Client: The site on my target, a bacterial CopC domain-containing protein, mixes lysines and arginine with acidic and aromatic residues across strands and loops. How does an antibody Fv cover such a surface without burying unpaired charges?

The target is: MFNKTSIAAVTLIAATLGAGVAYAHPEFQSAEPAAGKSSAPPKQIRILFNESVIPQFSGIELKDQDGKAIATGKATTDPTNKKLMIVPLKDQLTPGDYRVEWHAVSDDTHKVKGSYTFGVAR

The starting Fv is: VH: QVQLQQSGPRLVRPSQTLSLTCAISGDSVSSSGIYWSWIRQSPSRGLEWLGRTDYDGDWWNEYAVSVKSRITVNPDTSRNQFTLQLNSVTPEDTALYYCARAILKKFLYYFDYWGQGTLVTVSS VL: QSALTQPASVSGSPGQSITISCTGTSSDVGQLRFVTWYQQHPDKAPKVLLYYNKKRPSGVSSRFSGSKSGNTASLTISGLQAEDQADYHCSSEGVNIPYVFGGGTKLTVL

Predicted structure:
């Protein structure tokens, strides 16, 4: 099926169609506190995505290791970087393990969710 | 008892779309707290999680960064199944593909039921 | 190359104990916090042995135990039996991906 000329042409078309129909999903890039690491008690949770997100349709939920929800403030994006979503924490976290559950809606209305954990050191 | 039955072609040509189906019995694709994933296994890369779909008031997806530009995982509630579509395949996508159910235990996920596996070869 | 490094193979005799390590070694894995272990017999899908580093699901023998120190997790199989001959995979949460797997360890029971 794919001789050299056909493969090159199909690859170009597939790359255009694949790339042009690319799945424009927000992608988790990093977080503070960092995913998988322990840190001092944070005052906020920050998540950086590969593209701008709409904070009104996006969110961050924090749970302790028993699954109990931890109160947070309203999700916003940084005024100078709409890829950076932020929630403030109302109370200082006690030492232990925490799970962040996030969902993100991009400008083109695609949505994705994910989760990660971090620890709080004594 | 939950069972996952896979189907789909075993040979796919380069640049085409790999499509696999995972039919579910003993559970619902829309069950709350349940995540439906595709995982592949090759000798060179071992097990590799590709993506998932789940229902939580609405349908959600998450995809591995390495494939996110090419992958779609779709639920089909009428047939109680979910599918994998992986576009623009190359021989490096040759692998044994599994569908799997992830269940939440103490807010951590692990894969408790797996399909039988489908070996997909990508070659001309 | 895997974000979690496991030895390619280990071996032991019936009745002995063996340990399989799993070490986070790439930027795709942060601090290794929670590890799941899977057992995979030939031509079969993986089956969970341990989650949350050391918790056993119902029906898993207490001969399987887990521990973690620093960025290395360990699966220990005590009282080795012939049916323990299989591939063993660790997995953990990744930085940019919810699930990363080790390269797998082939256990041979002599």
């Amino acid at each position: 099926m794919f001789n050299k000329t056909s493969i090159a042409a199909v690859t170009l078309i597939a790359a255009t169609l694949g790339a042009g129909v690319a799945y424009a999903h927000p992608e988790f890039q990093s977080a503070e506190p960092a995913a998988g690491k322990s840190s001092a008690p944070p005052k906020q949770i920050r998540i950086l995505f590969n593209e701008s997100v709409i904070p009104q349709f996006s969110g961050i939920e924090l749970k302790d290791q028993d699954g109990k929800a931890i109160a947070t403030g309203k999700a916003t994006t940084d005024p100078t970087n709409k890829k950076l979503m932020i929630v403030p924490l109302k109370d200082q976290l006690t030492p232990g393990d925490y799970r962040v559950e996030w969902h993100a809606v991009s400008d083109d209305t695609h949505k994705v969710k994910g989760s990660y954990t971090f620890g709080v050191a004594r | 008892q939950v069972q996952l039955q896979q189907s789909g072609p075993r040979l796919v040509r380069p640049s085409q779309t790999l499509s696999l189906t995972c039919a579910i019995s003993g559970d619902s694709v829309s069950s709350s707290g349940i995540y439906w994933s595709w995982i592949r296994q090759s000798p060179s890369r071992g097990l590799e999680w590709l993506g998932r779909t789940d229902y939580d008031g609405d349908w959600w997806n998450e995809y591995a960064v390495s494939v996110k530009s090419r992958i779609t995982v779709n639920p089909d509630t009428s047939r109680n199944q979910f599918t994998l579509q992986l576009n623009s395949v190359t021989p490096e996508d040759t692998a044994l593909y599994y569908c799997a159910r992830a269940i939440l235990k103490k807010f951590l996920y692990y894969f408790d039921y797996w399909g039988q596996g489908t070996l997909v070869t990508v070659s001309s | 190359q895997s974000a979690l490094t496991q030895p390619a193979s280990v071996s032991g005799s019936p009745g002995q104990s063996i340990t399989i390590s799993c070490t986070g070694t790439s930027s795709d894995v942060g601090q290794l916090r929670f590890v799941t272990w899977y057992q995979q017999h030939p031509d079969k899908a993986p089956k969970v042995l341990l989650y949350y580093n050391k918790k056993r699901p119902s029906g898993v023998s207490s001969r399987f135990s887990g521990s973690k120190s620093g960025n290395t997790a360990s699966l220990t199989i005590s009282g080795l039996q012939a049916e323990d001959q299989a591939d063993y995979h660790c997995s953990s949460e990744g930085v940019n991906i919810p699930y990363v797997f080790g390269g797998g360890t082939k256990l041979t029971v002599l």

Consultant: We can compare each design with the best so far, the reference. Every structure and binding effect here is a computational judgment from a structure prediction model, not a measurement. HC and LC mark the antibody's heavy and light chains, numbered sequentially rather than by an antibody scheme.

Client: What does HC Trp59Asp in CDR-H2 do?

Consultant: It is predicted to weaken binding. The tryptophan only grazes target Lys111, and the variant has no reliable pose, so the contacts don't explain the loss.

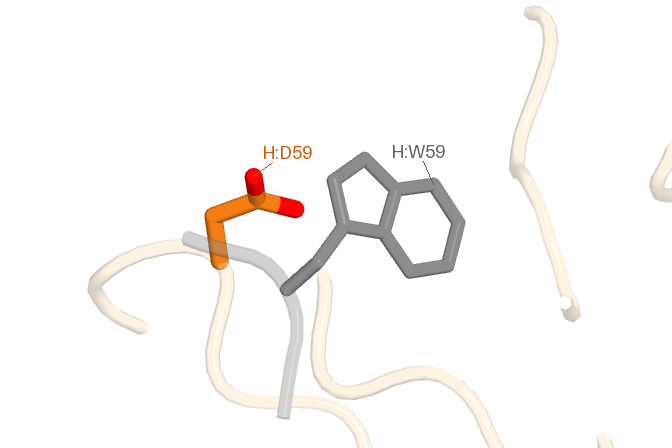
HC Trp59Asp, with the old side chain gray and the new orange; target residues, blue in other close-ups, are too distant to draw. The close-ups each come from a single predicted structure, whose polar contacts are dashed; the discussion ignores those that don't recur across predictions.

Client: And its neighbour, HC Asp58Phe?

Consultant: Predicted affinity holds about level, so the reference stays. Phenylalanine still rests against target Lys111 but loses the salt bridge, suggesting that this charge pair is dispensable. The pose shifts, and LC Arg33 trades a hydrogen bond to the target's Phe118 backbone for one to Ser38.

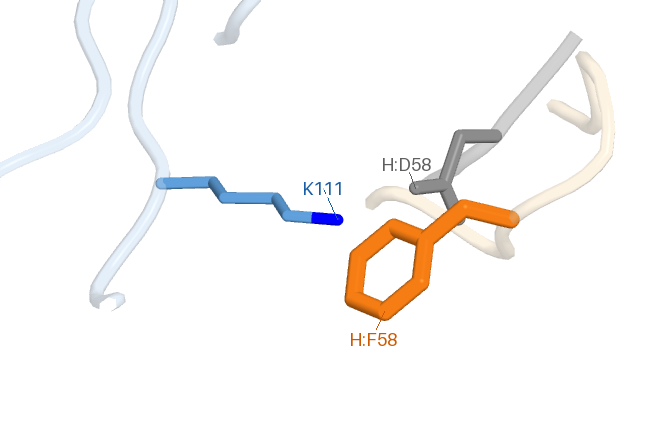
HC Asp58Phe beside target Lys111.

Client: What about HC Phe107Glu in CDR-H3 with LC Phe34Ser in CDR-L1?

Consultant: Predicted affinity falls. In the reference, HC Phe107 lies against target Gln65 and Arg99, and LC Phe34 against target Asp97 and Thr117. Lost packing is a plausible cause, but the new pose is uncertain and neither replacement can be singled out.

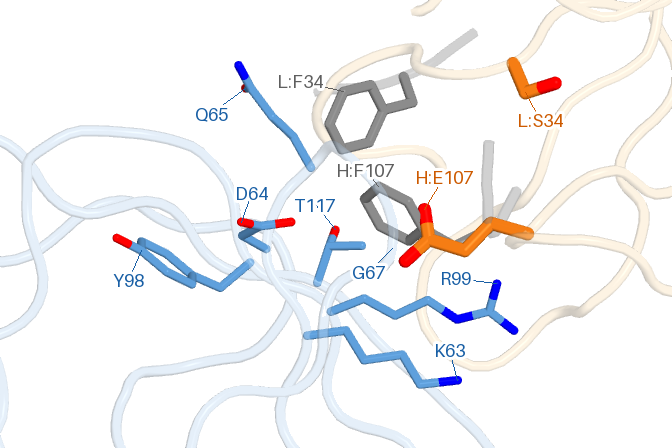
HC Phe107Glu and LC Phe34Ser with target Gln65, Arg99 and Thr117.

Client: How does LC Glu93Leu in CDR-L3 fare?

Consultant: It scores about the same as the reference and isn't kept. Glutamate skims target Ser115, Tyr116 and Thr117; leucine, in a shifted pose, skims target Arg99 and Thr117, while LC Arg33 gains a hydrogen bond to target Ser38. Neither side chain appears to contribute much here.

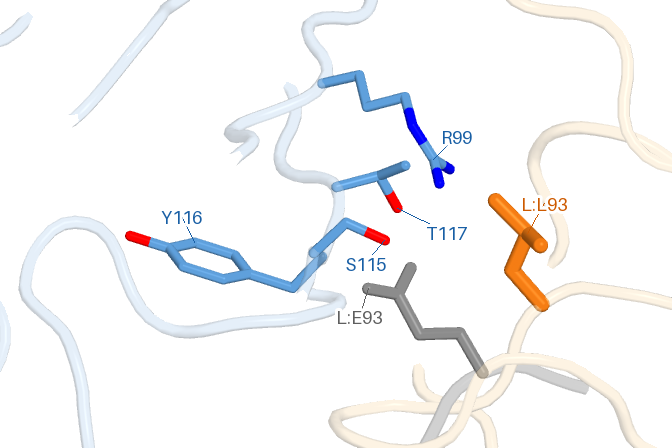
LC Glu93Leu near target Arg99, Ser115, Tyr116 and Thr117.

Client: And HC Phe107Lys alone?

Consultant: Predicted affinity is essentially unchanged, and the reference stands. Lysine leaves target Gln65 and Arg99 for Gly67 as the pose moves. LC Phe34 now meets target Tyr98, LC Lys55 forms a salt bridge with target Asp66, and LC Arg33 switches its hydrogen bond from target Phe118 to Ser38. These gains may offset the missing ring.

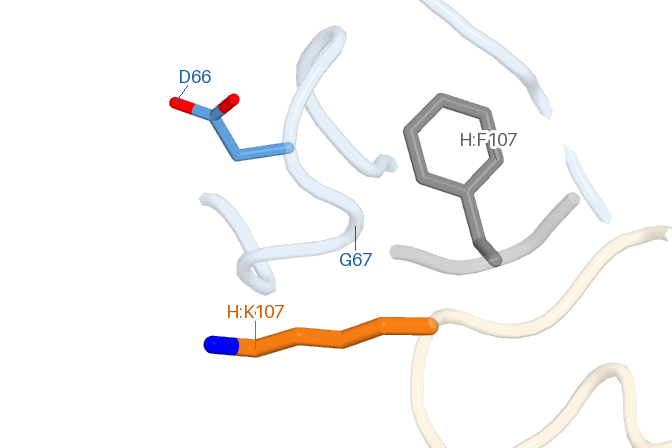
HC Phe107Lys near target Asp66 and Gly67, with the old binder laid onto the new pose.

Client: What happens with HC Trp60Asp in CDR-H2?

Consultant: Predicted affinity decreases. Tryptophan spans target His103, Lys111, Val112 and Lys113. The variant can't be placed confidently, but a small carboxylate probably cannot replace that broad surface, even beside two lysines.

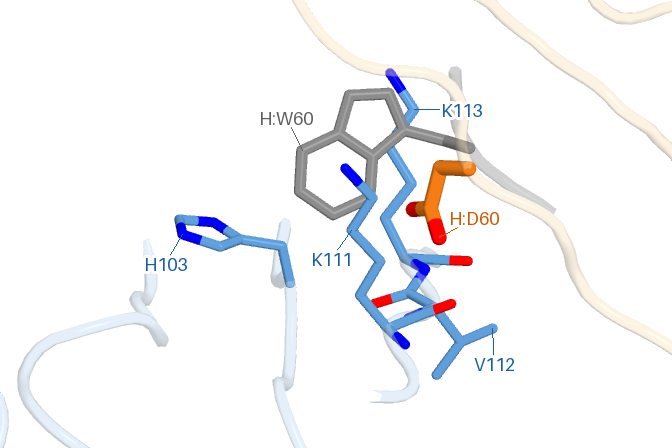
HC Trp60Asp laid onto the reference pose, with target His103, Lys111, Val112 and Lys113.

Client: And LC Phe34Asp?

Consultant: This design scores below the reference and yields no dependable pose. The ring covers target Asp97 and Thr117, so aspartate would likely sacrifice packing and bring two negative charges together.

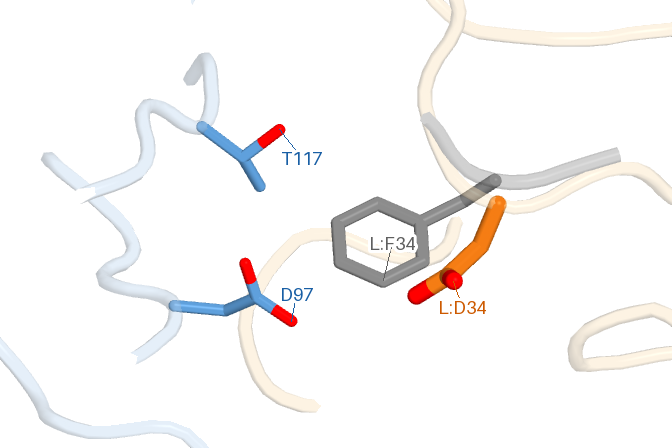
LC Phe34Asp laid onto the reference pose, with target Asp97 and Thr117.

Client: Suppose HC Asp56Leu in CDR-H2 comes with HC Tyr109Gln in CDR-H3?

Consultant: The pair is predicted to weaken binding. The aspartate forms a salt bridge with target Lys113, while the tyrosine lies against target Arg99 and hydrogen-bonds to it. Losing either could matter; the new contacts are unresolved.

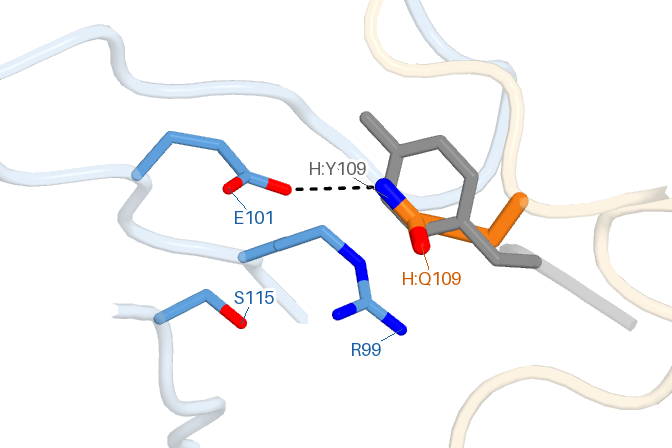
HC Tyr109Gln with target Arg99, Glu101 and Ser115.

Client: What of HC Trp60Ser with LC Phe34Tyr?

Consultant: Predicted affinity falls, with no trustworthy pose. Serine removes the broad ring over target Lys111 to Lys113, consistent with the aspartate result at that position. Tyrosine adds a hydroxyl near target Asp97 and Thr117, but its own effect is unknown.

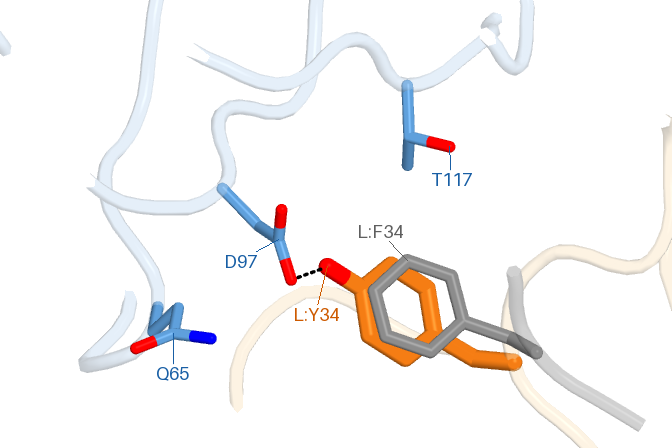
LC Phe34Tyr with target Gln65, Asp97 and Thr117.

Client: How about LC Leu32Tyr in CDR-L1?

Consultant: Predicted affinity rises, and this becomes the reference. Neither side chain contacts the target consistently, so the effect may be indirect, perhaps through loop shape. The pose shifts, HC Phe107 reaches target Thr117, and LC Arg33 loses its hydrogen bond to the target's Phe118 backbone.

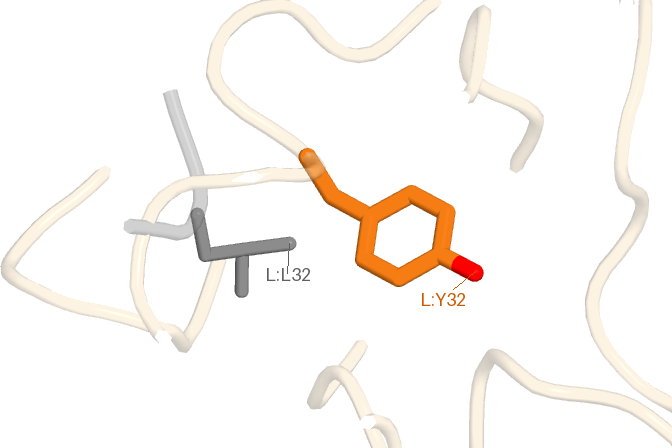
LC Leu32Tyr, with no target residue close enough to draw.

Client: And HC Tyr35Phe in CDR-H1 with HC Trp59Ser?

Consultant: That scores far below the new reference. Phenylalanine lacks the hydroxyl that hydrogen-bonds to target Lys113, and serine replaces a tryptophan that merely brushes target Lys111. With no reliable pose or separate comparison, blame is uncertain, though both designs lacking HC Trp59 suffer, hinting that it supports its loop.

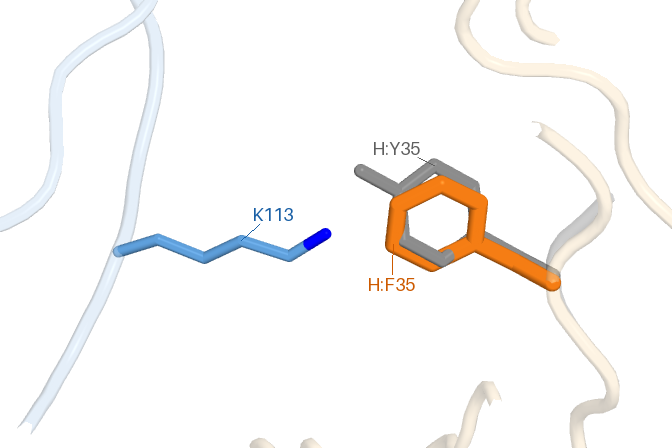
HC Tyr35Phe laid onto the reference pose, with target Lys113.

Client: What do HC Asp54Asn in CDR-H2 and LC Arg33Lys in CDR-L1 do together?

Consultant: Predicted affinity decreases. Asparagine reduces a salt bridge with target Lys113 to a hydrogen bond. Arginine lies against target Gly36, Thr117 and Phe118, hydrogen-bonds to Ser38 and pairs with Asp97, whereas lysine only grazes Thr117. The shifted pose also loses the HC Asp56 bridge to target Lys113, and the packing of HC Asp58 on target Lys111 and LC Phe34 on target Asp97. Together, two conservative replacements seem to loosen a wide network.

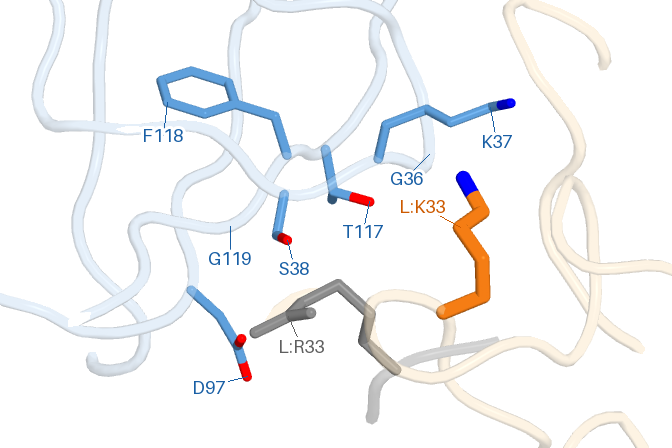
LC Arg33Lys with target Gly36, Ser38, Asp97, Thr117 and Phe118.

Client: And LC Asp28Lys in CDR-L1?

Consultant: It is predicted to strengthen binding and joins the reference. Aspartate's salt bridge to target Lys37 disappears, and lysine finds no lasting partner. HC Lys106 gains packing against target Asp66, while HC Asp58 and HC Phe107 lose theirs against target Lys111 and Thr117, respectively. These contacts don't readily explain the gain.

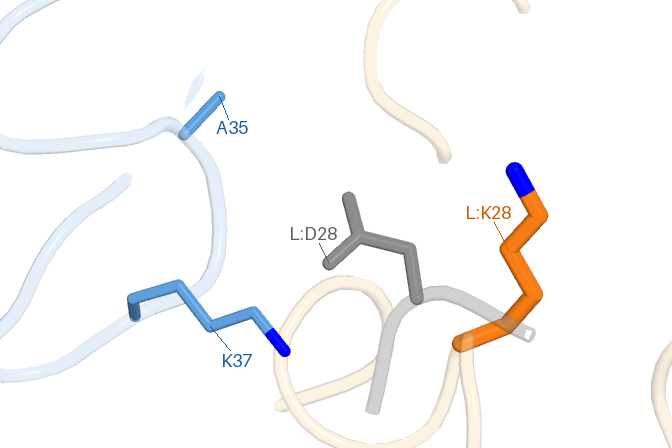
LC Asp28Lys near target Ala35 and Lys37.

Client: What about HC Phe107Ile with HC Leu108Val in CDR-H3?

Consultant: Predicted affinity increases, and both are kept. Isoleucine retains contact with target Gln65, Asp97 and Arg99, including the backbone hydrogen bond to Arg99, and exchanges Tyr98 for Thr117. Valine, like leucine, hardly reaches target Arg99. LC Tyr52 gains a hydrogen bond to target Asp97, while HC Lys106 loses its packing against target Asp66. Smaller branched side chains may fit more closely, but neither earns the credit alone.

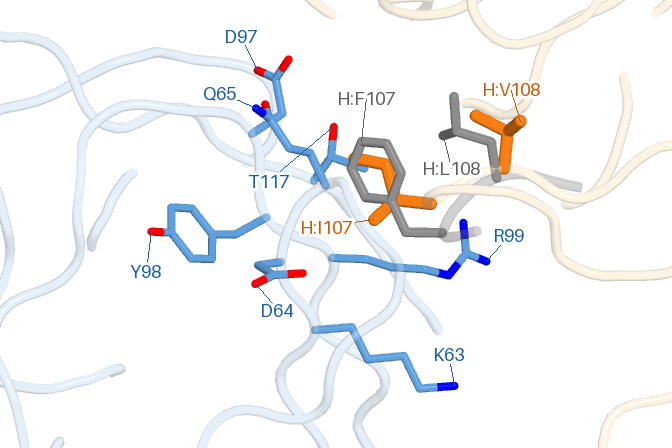
HC Phe107Ile and HC Leu108Val with target Gln65, Asp97, Tyr98, Arg99 and Thr117.

Client: Which design ranks highest overall?

Consultant: The one combining LC Leu32Tyr, LC Asp28Lys, HC Phe107Ile and HC Leu108Val. It scores far above the start, with a confidently predicted interface.

Its sequence is: VH: QVQLQQSGPRLVRPSQTLSLTCAISGDSVSSSGIYWSWIRQSPSRGLEWLGRTDYDGDWWNEYAVSVKSRITVNPDTSRNQFTLQLNSVTPEDTALYYCARAILKKIVYYFDYWGQGTLVTVSS VL: QSALTQPASVSGSPGQSITISCTGTSSKVGQYRFVTWYQQHPDKAPKVLLYYNKKRPSGVSSRFSGSKSGNTASLTISGLQAEDQADYHCSSEGVNIPYVFGGGTKLTVL

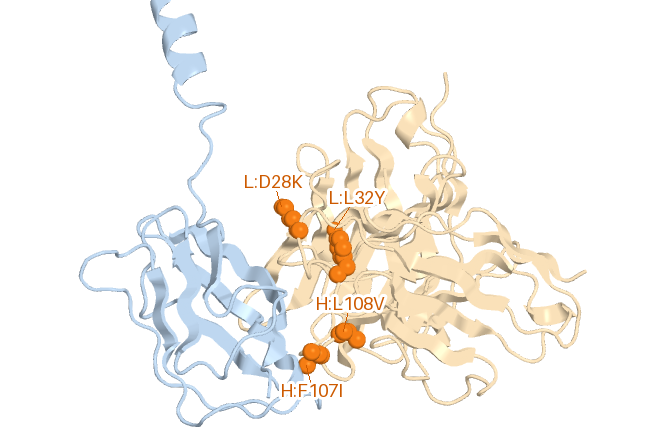
The whole final complex, with the target pale blue, the binder pale orange and side chains that differ from the start as orange spheres.

Client: So what does this target want from a binder?

Consultant: The predictions favor selected charge pairs surrounded by packing. Around target Lys111 to Lys113, they favor tryptophans at HC positions 59 and 60, and probably acidic HC Asp54 and the hydroxyl of HC Tyr35. Target Arg99 appears to suit branched HC Ile107 and aromatic HC Tyr109, while target Asp97 and Thr117 suit the long, basic LC Arg33 and aromatic LC Phe34. Several of these preferences rest on paired replacements. Away from steady contact, LC Tyr32 and LC Lys28 are preferred.

The predictions argue against replacing those tryptophans or LC Phe34 with small polar residues, against assuming conservative replacements are harmless, and against treating every salt bridge as essential.